A nanobody against an acyl-CoA dehydrogenase family protein

The target is an acyl-CoA dehydrogenase family protein from Actinomycetes, possibly a single domain of it.

Target sequence: MDFTYDDEQKALREAVRGLATKAYGEFENRRRAVAEDPGFDESQWARLAEMGVLGLPFSEDDGGVGAGPVEIGLVCQELGRVLAPEPFLASVVHAGGLVAAAGSPEQRADLLGRLSAGEIVLAAADTSPGGRWSSSAEGVTAAQDGDSWTLTGVRDPVPNGARADYLVVSASLPDGGTGLFVVEGASATRTDYAVFDGSRA

Starting nanobody, numbered sequentially rather than by an antibody scheme: QVQLVESGGGLVQAGGSLRLSCAASGITVEYYFMAWYRQDPGKQRALVARINIDGSTEYDDSVKGRFTISRDNAKNTVHLQMNSLKPEDTAVYYCNARRLFSRTGYWGQGTQVTVSS

A model of the two together, with the target as the first chain:
Amino acid sequence: MDFTYDDEQKALREAVRGLATKAYGEFENRRRAVAEDPGFDESQWARLAEMGVLGLPFSEDDGGVGAGPVEIGLVCQELGRVLAPEPFLASVVHAGGLVAAAGSPEQRADLLGRLSAGEIVLAAADTSPGGRWSSSAEGVTAAQDGDSWTLTGVRDPVPNGARADYLVVSASLPDGGTGLFVVEGASATRTDYAVFDGSRA
Amino acid sequence: QVQLVESGGGLVQAGGSLRLSCAASGITVEYYFMAWYRQDPGKQRALVARINIDGSTEYDDSVKGRFTISRDNAKNTVHLQMNSLKPEDTAVYYCNARRLFSRTGYWGQGTQVTVSS
Repeated sequence: MDFTYDDEQKALREAVRGLATKAYGEFENRRRAVAEDPGFDESQWARLAEMGVLGLPFSEDDGGVGAGPVEIGLVCQELGRVLAPEPFLASVVHAGGLVAAAGSPEQRADLLGRLSAGEIVLAAADTSPGGRWSSSAEGVTAAQDGDSWTLTGVRDPVPNGARADYLVVSASLPDGGTGLFVVEGASATRTDYAVFDGSRA
Repeated sequence: QVQLVESGGGLVQAGGSLRLSCAASGITVEYYFMAWYRQDPGKQRALVARINIDGSTEYDDSVKGRFTISRDNAKNTVHLQMNSLKPEDTAVYYCNARRLFSRTGYWGQGTQVTVSS
């Protein structure tokens, strides 16, 4: 691979740069977007979705185009240049990445398709209080209740967790392994962390 | 449901002008690569003009200086102004919309342009 971007990568950069600069070139616009619920501009999220940016890393079966780390880096760079509040990193890269890696085909098609279309926002709840991400899923336990699961515990921090439609939660299984569960955000108590108290998954 | 509807085709004398229009529904033209292609009988569709998401334009060499692609974001339409038409411009013209990194996209049904000598 050469040291310059190809034509599609340049087009991505210019498209995202234009959209981000139009929205947040004046810092006061960012301040207003962050101050109001949901903490980012939903119209801008929809524009990113329609442009195909929210689906970039996901397969075509899941609503994306299979773009790689270079393309993701370009988007992060351009959004970061103006401190855009849209939760691309937390929702698409992190939470969406977990669903892409570990979700069933049905979960991927549904959640990543809706995320790519800008219909939902995800958050990853895979960090224990005061600690880093751990593959052991300490802090949240899953218990099977008939045909469903219930989750109990706390995840902190959960970037964008207070406003996400769905949370992707790591939890300890009864057999000692780790599971990933998709939970409606409304089923958790949230203020920038998530508390699960019998939440079904 | 995405729909692209072309209009403005017809019969015109060599040296004349036509303006093609593509009305889009189900997408916002501002956020897509919008393009005009043309197809001669028995041949594959060939790019004529494209307007990129940032508004920059690209043209096939055979039409540079004669054709202009533009878009009207308020009306959600894309246009191809065709001036100094030649008999070799005779073809079916198709509107196309595609996303970034997508190889394919949405197509209209086409509009016939016939340039008589």

Every structure here, and every judgment of whether a substitution strengthens, weakens or preserves binding, comes from computation rather than measurement.

1. For Y31N, in the binder's CDR1, the model predicts impaired binding. The original Tyr31 lies against Arg47, Glu50 and Met51 on a target helix. Asn31 hydrogen-bonds to Arg47 and Glu50 and still touches Met51, but it offers much less nonpolar surface. Exposed hydrogen bonds compete with water, so they probably do not repay the loss of the ring. The starting design remains the current lead.

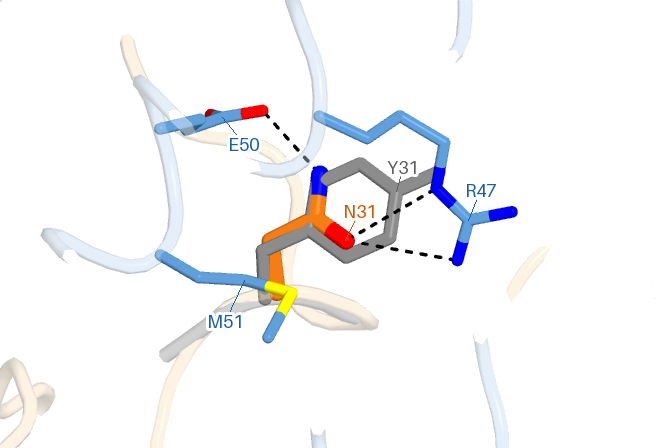
Y31N beside target Arg47, Glu50 and Met51, with the old side chain in gray, the new one in orange and target residues in blue. In every panel, a dashed line is a polar contact in that particular model; a bond that most other predictions lack is treated as absent in the text.

2. The likely effect of Y31S is that binding gets weaker. Ser31 also hydrogen-bonds to the target's Arg47 and Glu50, but it no longer reaches Met51. Even a new salt bridge from binder Glu30 to Arg47 does not make up the difference. This suggests that the site values nonpolar contact over added polar bonds, and Tyr31 stays.

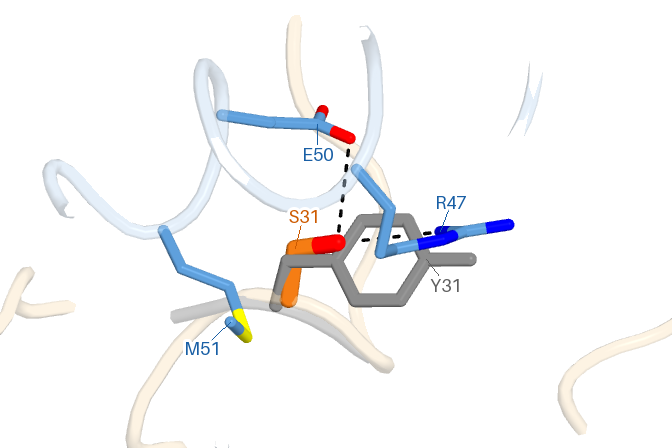
Y31S with target Arg47, Glu50 and Met51.

3. The Y31L mutant is predicted to bind better and becomes the current lead. Leu31 rests against the target's Arg47 and Glu50, whose side chains have hydrocarbon stretches behind their charged tips. It gives up tyrosine's contact with target Met51, which binder Leu100 now touches instead. A compact hydrophobic residue may cover this patch while letting the neighboring loops settle more comfortably.

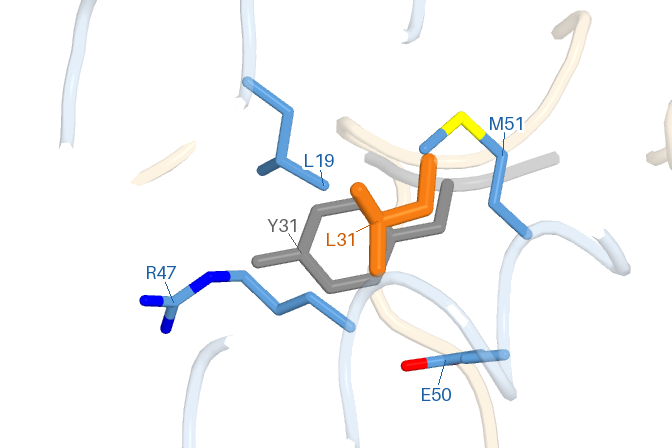
Y31L with target Leu19, Arg47, Glu50 and Met51.

4. I53R, in CDR2, is classed as strongly affinity-reducing in the prediction. Ile53 sits against the target's Ala15 and Met51, whereas the arginine mutant yields no reliable bound arrangement, so its contacts cannot be read. A long, charged side chain is plausibly a poor match for these nonpolar partners. Ile53 is retained.

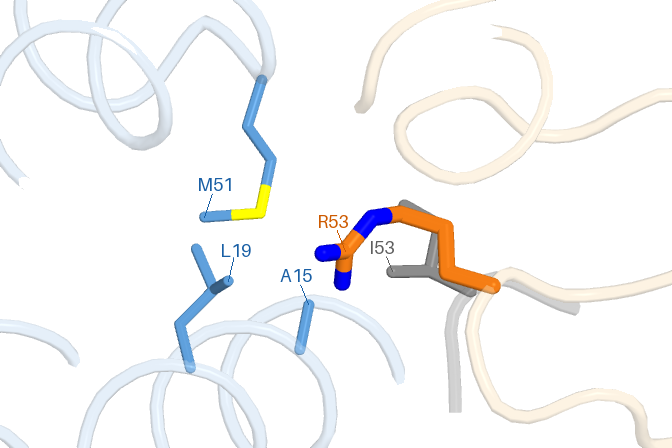
I53R with target Ala15, Leu19 and Met51.

5. Modelling L100K, in CDR3, gives severely impaired binding. In the current lead, Leu100 touches the target's Ala11, Leu12 and Met51. With lysine there, the binder cannot be placed on the target with confidence. The probable cause is the cost of pulling a charged group out of water and into a hydrophobic patch, and the substitution is discarded.

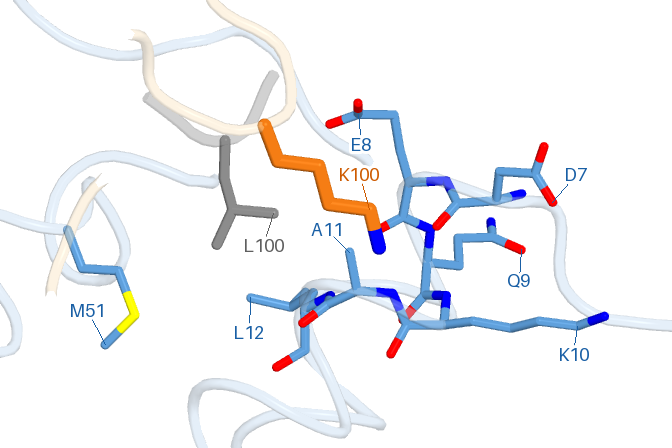
L100K, overlaid on the earlier design's pose, with target residues including Glu8, Ala11, Leu12 and Met51.

6. With L31F, binding is expected to get weaker. Phe31 keeps leucine's contacts with target Arg47 and Glu50 and adds Met51, while binder Leu100 loses its own contact with Met51. This is the pattern seen with tyrosine. Both aromatic rings trail leucine, which suggests that their bulk or flat shape fits less well here. Leu31 stays.

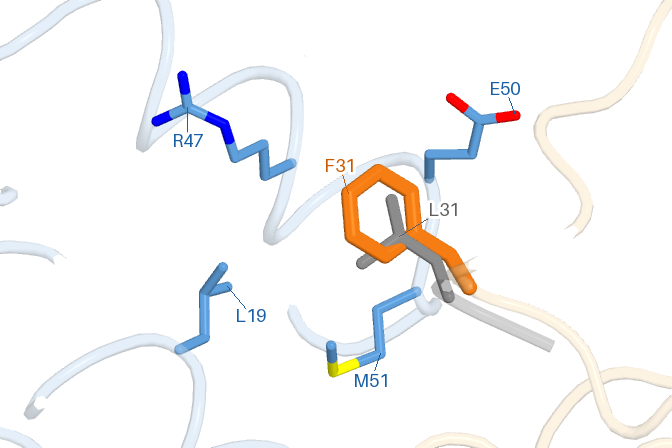
L31F with target Leu19, Arg47, Glu50 and Met51.

7. The R98V mutant, in CDR3, is predicted to bind worse and is dropped. Arg98 forms a salt bridge with target Glu8, while the short, uncharged valine makes no lasting contact with the target. The backbone hydrogen bond from binder Phe101 to Glu8 also disappears, as does the contact between binder Leu100 and target Met51. The salt bridge therefore seems to help position the rest of the loop.

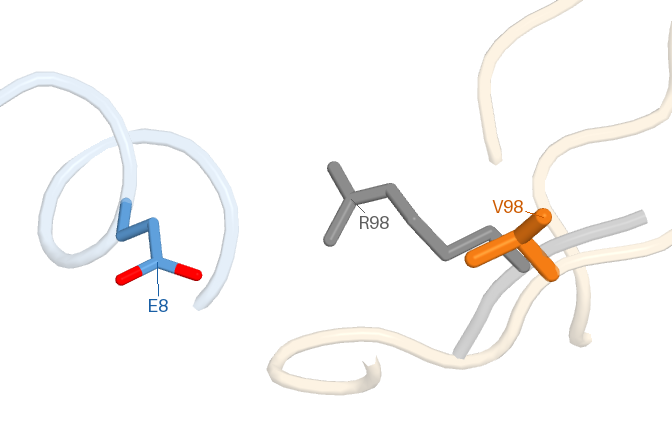
R98V with target Glu8.

8. N52L, in CDR2, is classed as affinity-enhancing by the model. Neither Asn52 nor Leu52 is in steady contact with the target, so the effect appears to be indirect. Binder Phe33 now reaches target Phe3 and binder Phe101 reaches target Tyr5, although Leu100 lets go of target Met51. Leucine may adjust the binder's own packing so that these aromatic pairs can meet. The mutant, carrying both Y31L and N52L, becomes the current lead.

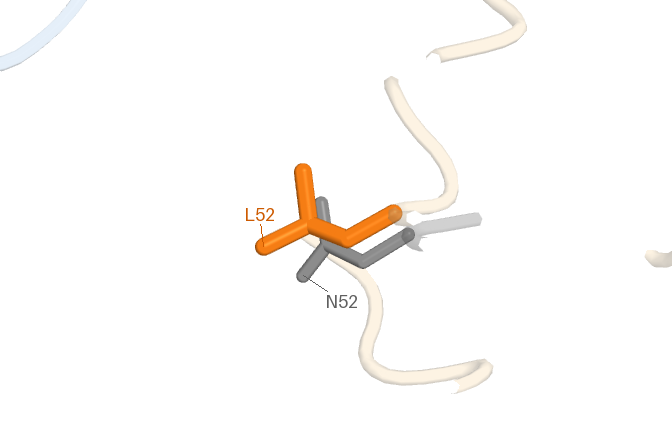
N52L, with no target residue close enough to be drawn.

9. The model's output for I53T is impaired binding. Isoleucine contacts both Ala15 and Met51 on the target, but threonine only grazes Ala15, and binder Phe33 loses target Phe3. Threonine is branched like isoleucine, yet shorter and partly polar, so it probably leaves the nonpolar site underfilled. The current lead keeps Ile53.

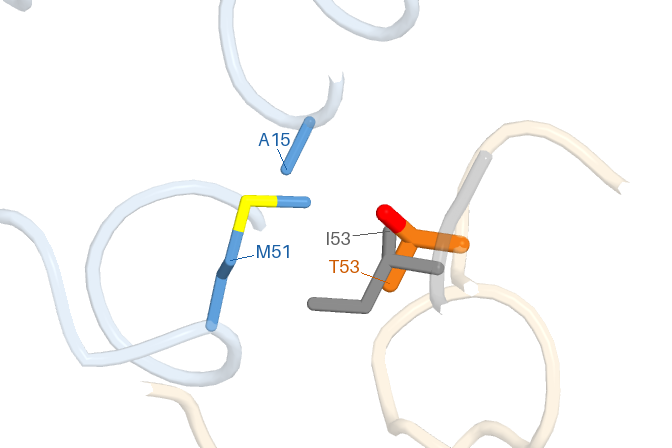
I53T with target Ala15 and Met51.

10. R99Q, in CDR3, is likely to make binding weaker. Gln99 preserves the hydrogen bond that Arg99 makes to the backbone of target Glu50, but binder Phe101 loses its contact with target Tyr5. That hydrogen bond is evidently not the whole contribution. Arginine's length, or its positive charge near an acidic surface, may also matter, though the contacts do not settle this. Arg99 is retained.

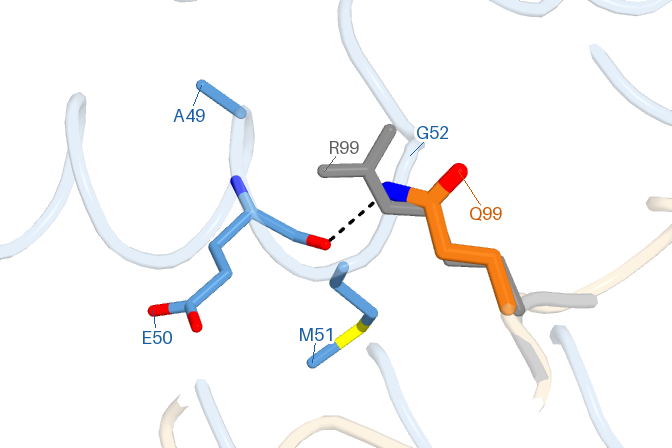
R99Q with target Ala49, Glu50, Met51 and Gly52.

11. The Y32T mutant, in CDR1, is predicted to bind much worse and is set aside. Tyr32 lies against target Glu50, whereas Thr32 has no steady partner on the target. In CDR3, Arg99 loses its hydrogen bond to the Glu50 backbone and Phe101 loses target Tyr5. The tyrosine ring may thus both touch the target and brace the adjacent loop.

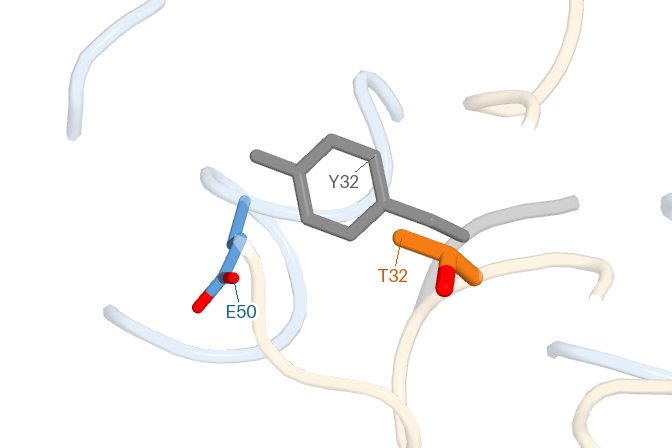
Y32T with target Glu50.

12. The prediction classes L31I as strongly affinity-reducing. Ile31 keeps the contacts with target Arg47 and Glu50 and adds Met51, but CDR2 suffers: Ile53 loses Met51 and Asp54 loses target Glu14. Binder Phe33 also parts from target Phe3. Isoleucine has the same atoms as leucine but branches closer to the backbone, which may disturb how the loops seat. Shape appears to count here as well as hydrophobicity, and Leu31 stays.

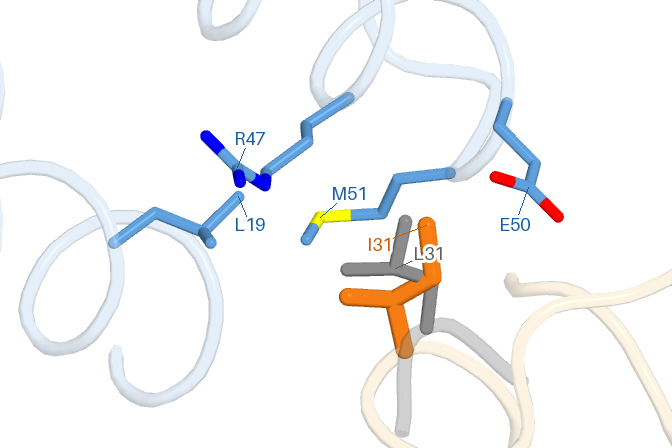
L31I with target Leu19, Arg47, Glu50 and Met51.

13. For R99S, the model returns severely impaired binding. Ser99 has no steady target contact, so the hydrogen bond to the Glu50 backbone goes, and the binder shifts on the target. Its Phe101 picks up target Gly52, but the links from Phe33 to target Phe3, Ile53 to Met51 and Arg98 to Glu8 all break. Together with the milder loss for glutamine, this suggests that position 99 needs a long hydrogen-bond donor to anchor the binder. Arg99 stays.

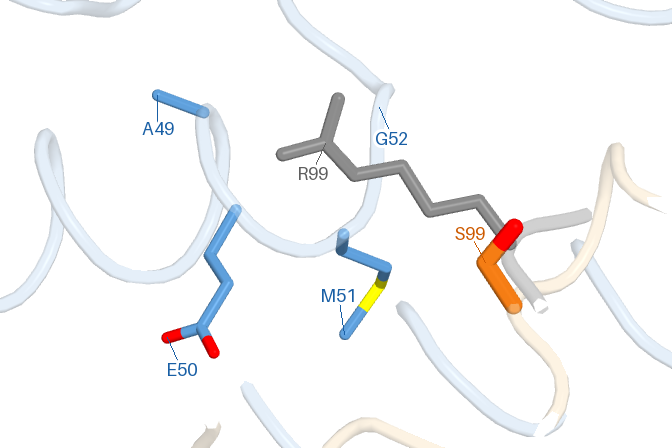
R99S with target Ala49, Glu50, Met51 and Gly52.

14. The expected effect of I53K is that binding gets much weaker. Lysine replaces the isoleucine lying against target Ala15 and Met51 and, like arginine, leaves no trustworthy model of the complex. Both positive residues fare very poorly and polar threonine also falls short, consistent with a site that prefers a hydrophobic side chain. The current lead is unchanged.

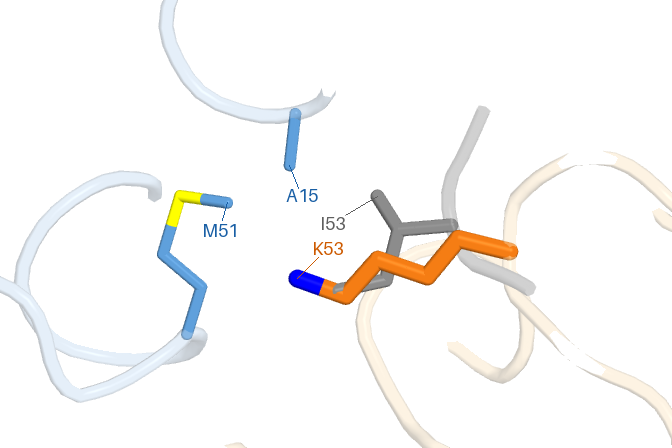
I53K with target Ala15 and Met51.

15. The R103K mutant, in CDR3, shows essentially no predicted gain or loss. Neither Arg103 nor Lys103 holds a steady contact with the target, and the substitution preserves the positive charge. A conservative change at such a position presumably has little to disturb. The current lead keeps Arg103.

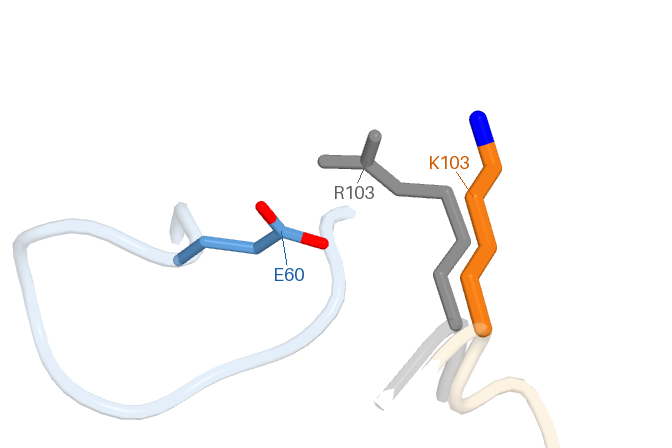
R103K with target Glu60.

16. D54L, in CDR2, is predicted to be strongly affinity-reducing. Asp54 touches target Glu14, putting two negative charges close together. Leucine removes that apparent repulsion and keeps the contact, so the contacts do not explain the loss. Aspartate often stabilizes tight turns and may do so in this loop. The substitution is not carried forward.

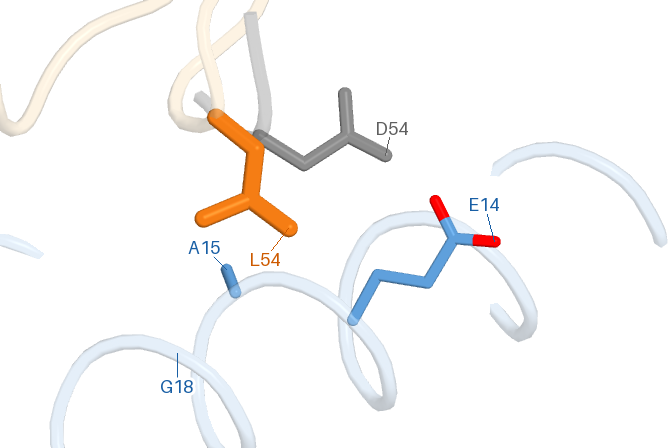
D54L with target Glu14, Ala15 and Gly18.

The best design overall is the mutant from trial 8, which carries Y31L and N52L. It is predicted to bind far better than the starting nanobody, and its interface is modelled with confidence.

Final sequence: QVQLVESGGGLVQAGGSLRLSCAASGITVELYFMAWYRQDPGKQRALVARILIDGSTEYDDSVKGRFTISRDNAKNTVHLQMNSLKPEDTAVYYCNARRLFSRTGYWGQGTQVTVSS

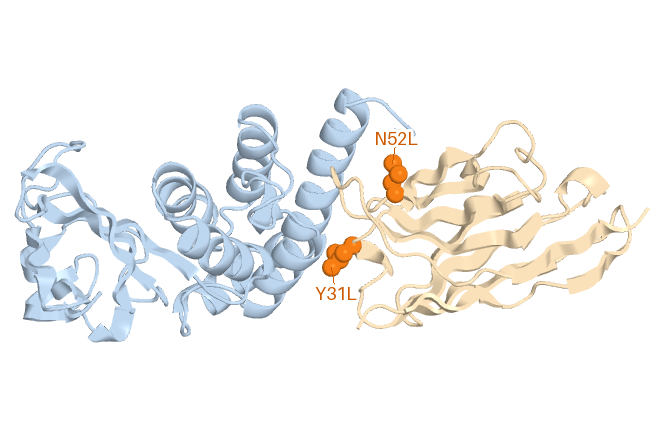
The final complex, with the target in pale blue, the binder in pale orange and the side chains that differ from the start as orange spheres.

Against this target, the predictions favor a hydrophobic center. Binder Ile53 covers target Ala15 and Met51, and binder Leu100 covers Ala11 and Leu12. At binder position 31, leucine suits the target's Arg47 and Glu50 best of the residues tried. Leucine is also preferred to asparagine at position 52, apparently through an indirect effect. Binder Phe33 meets target Phe3 and Ala11, while binder Phe101 spreads across a patch that includes Tyr5, Leu12, Leu56 and Val65, though neither phenylalanine was varied.

Around that center, the predictions favor long or large side chains that hold the loops in place: Arg98 for a salt bridge to target Glu8, Arg99 for a hydrogen bond to the backbone of target Glu50, and Tyr32 for a ring against that same glutamate. Binder Thr28 also hydrogen-bonds to Glu50, and binder Glu30 pairs with target Lys22, but their importance is untested.

The predictions argue against positive charge at binder positions 53 and 100, and against shorter replacements at 32, 53, 98 and 99. At position 31 they disfavor small polar residues, aromatic rings and especially isoleucine. They also favor keeping Asp54 over leucine, despite its nearness to the target's like-charged Glu14.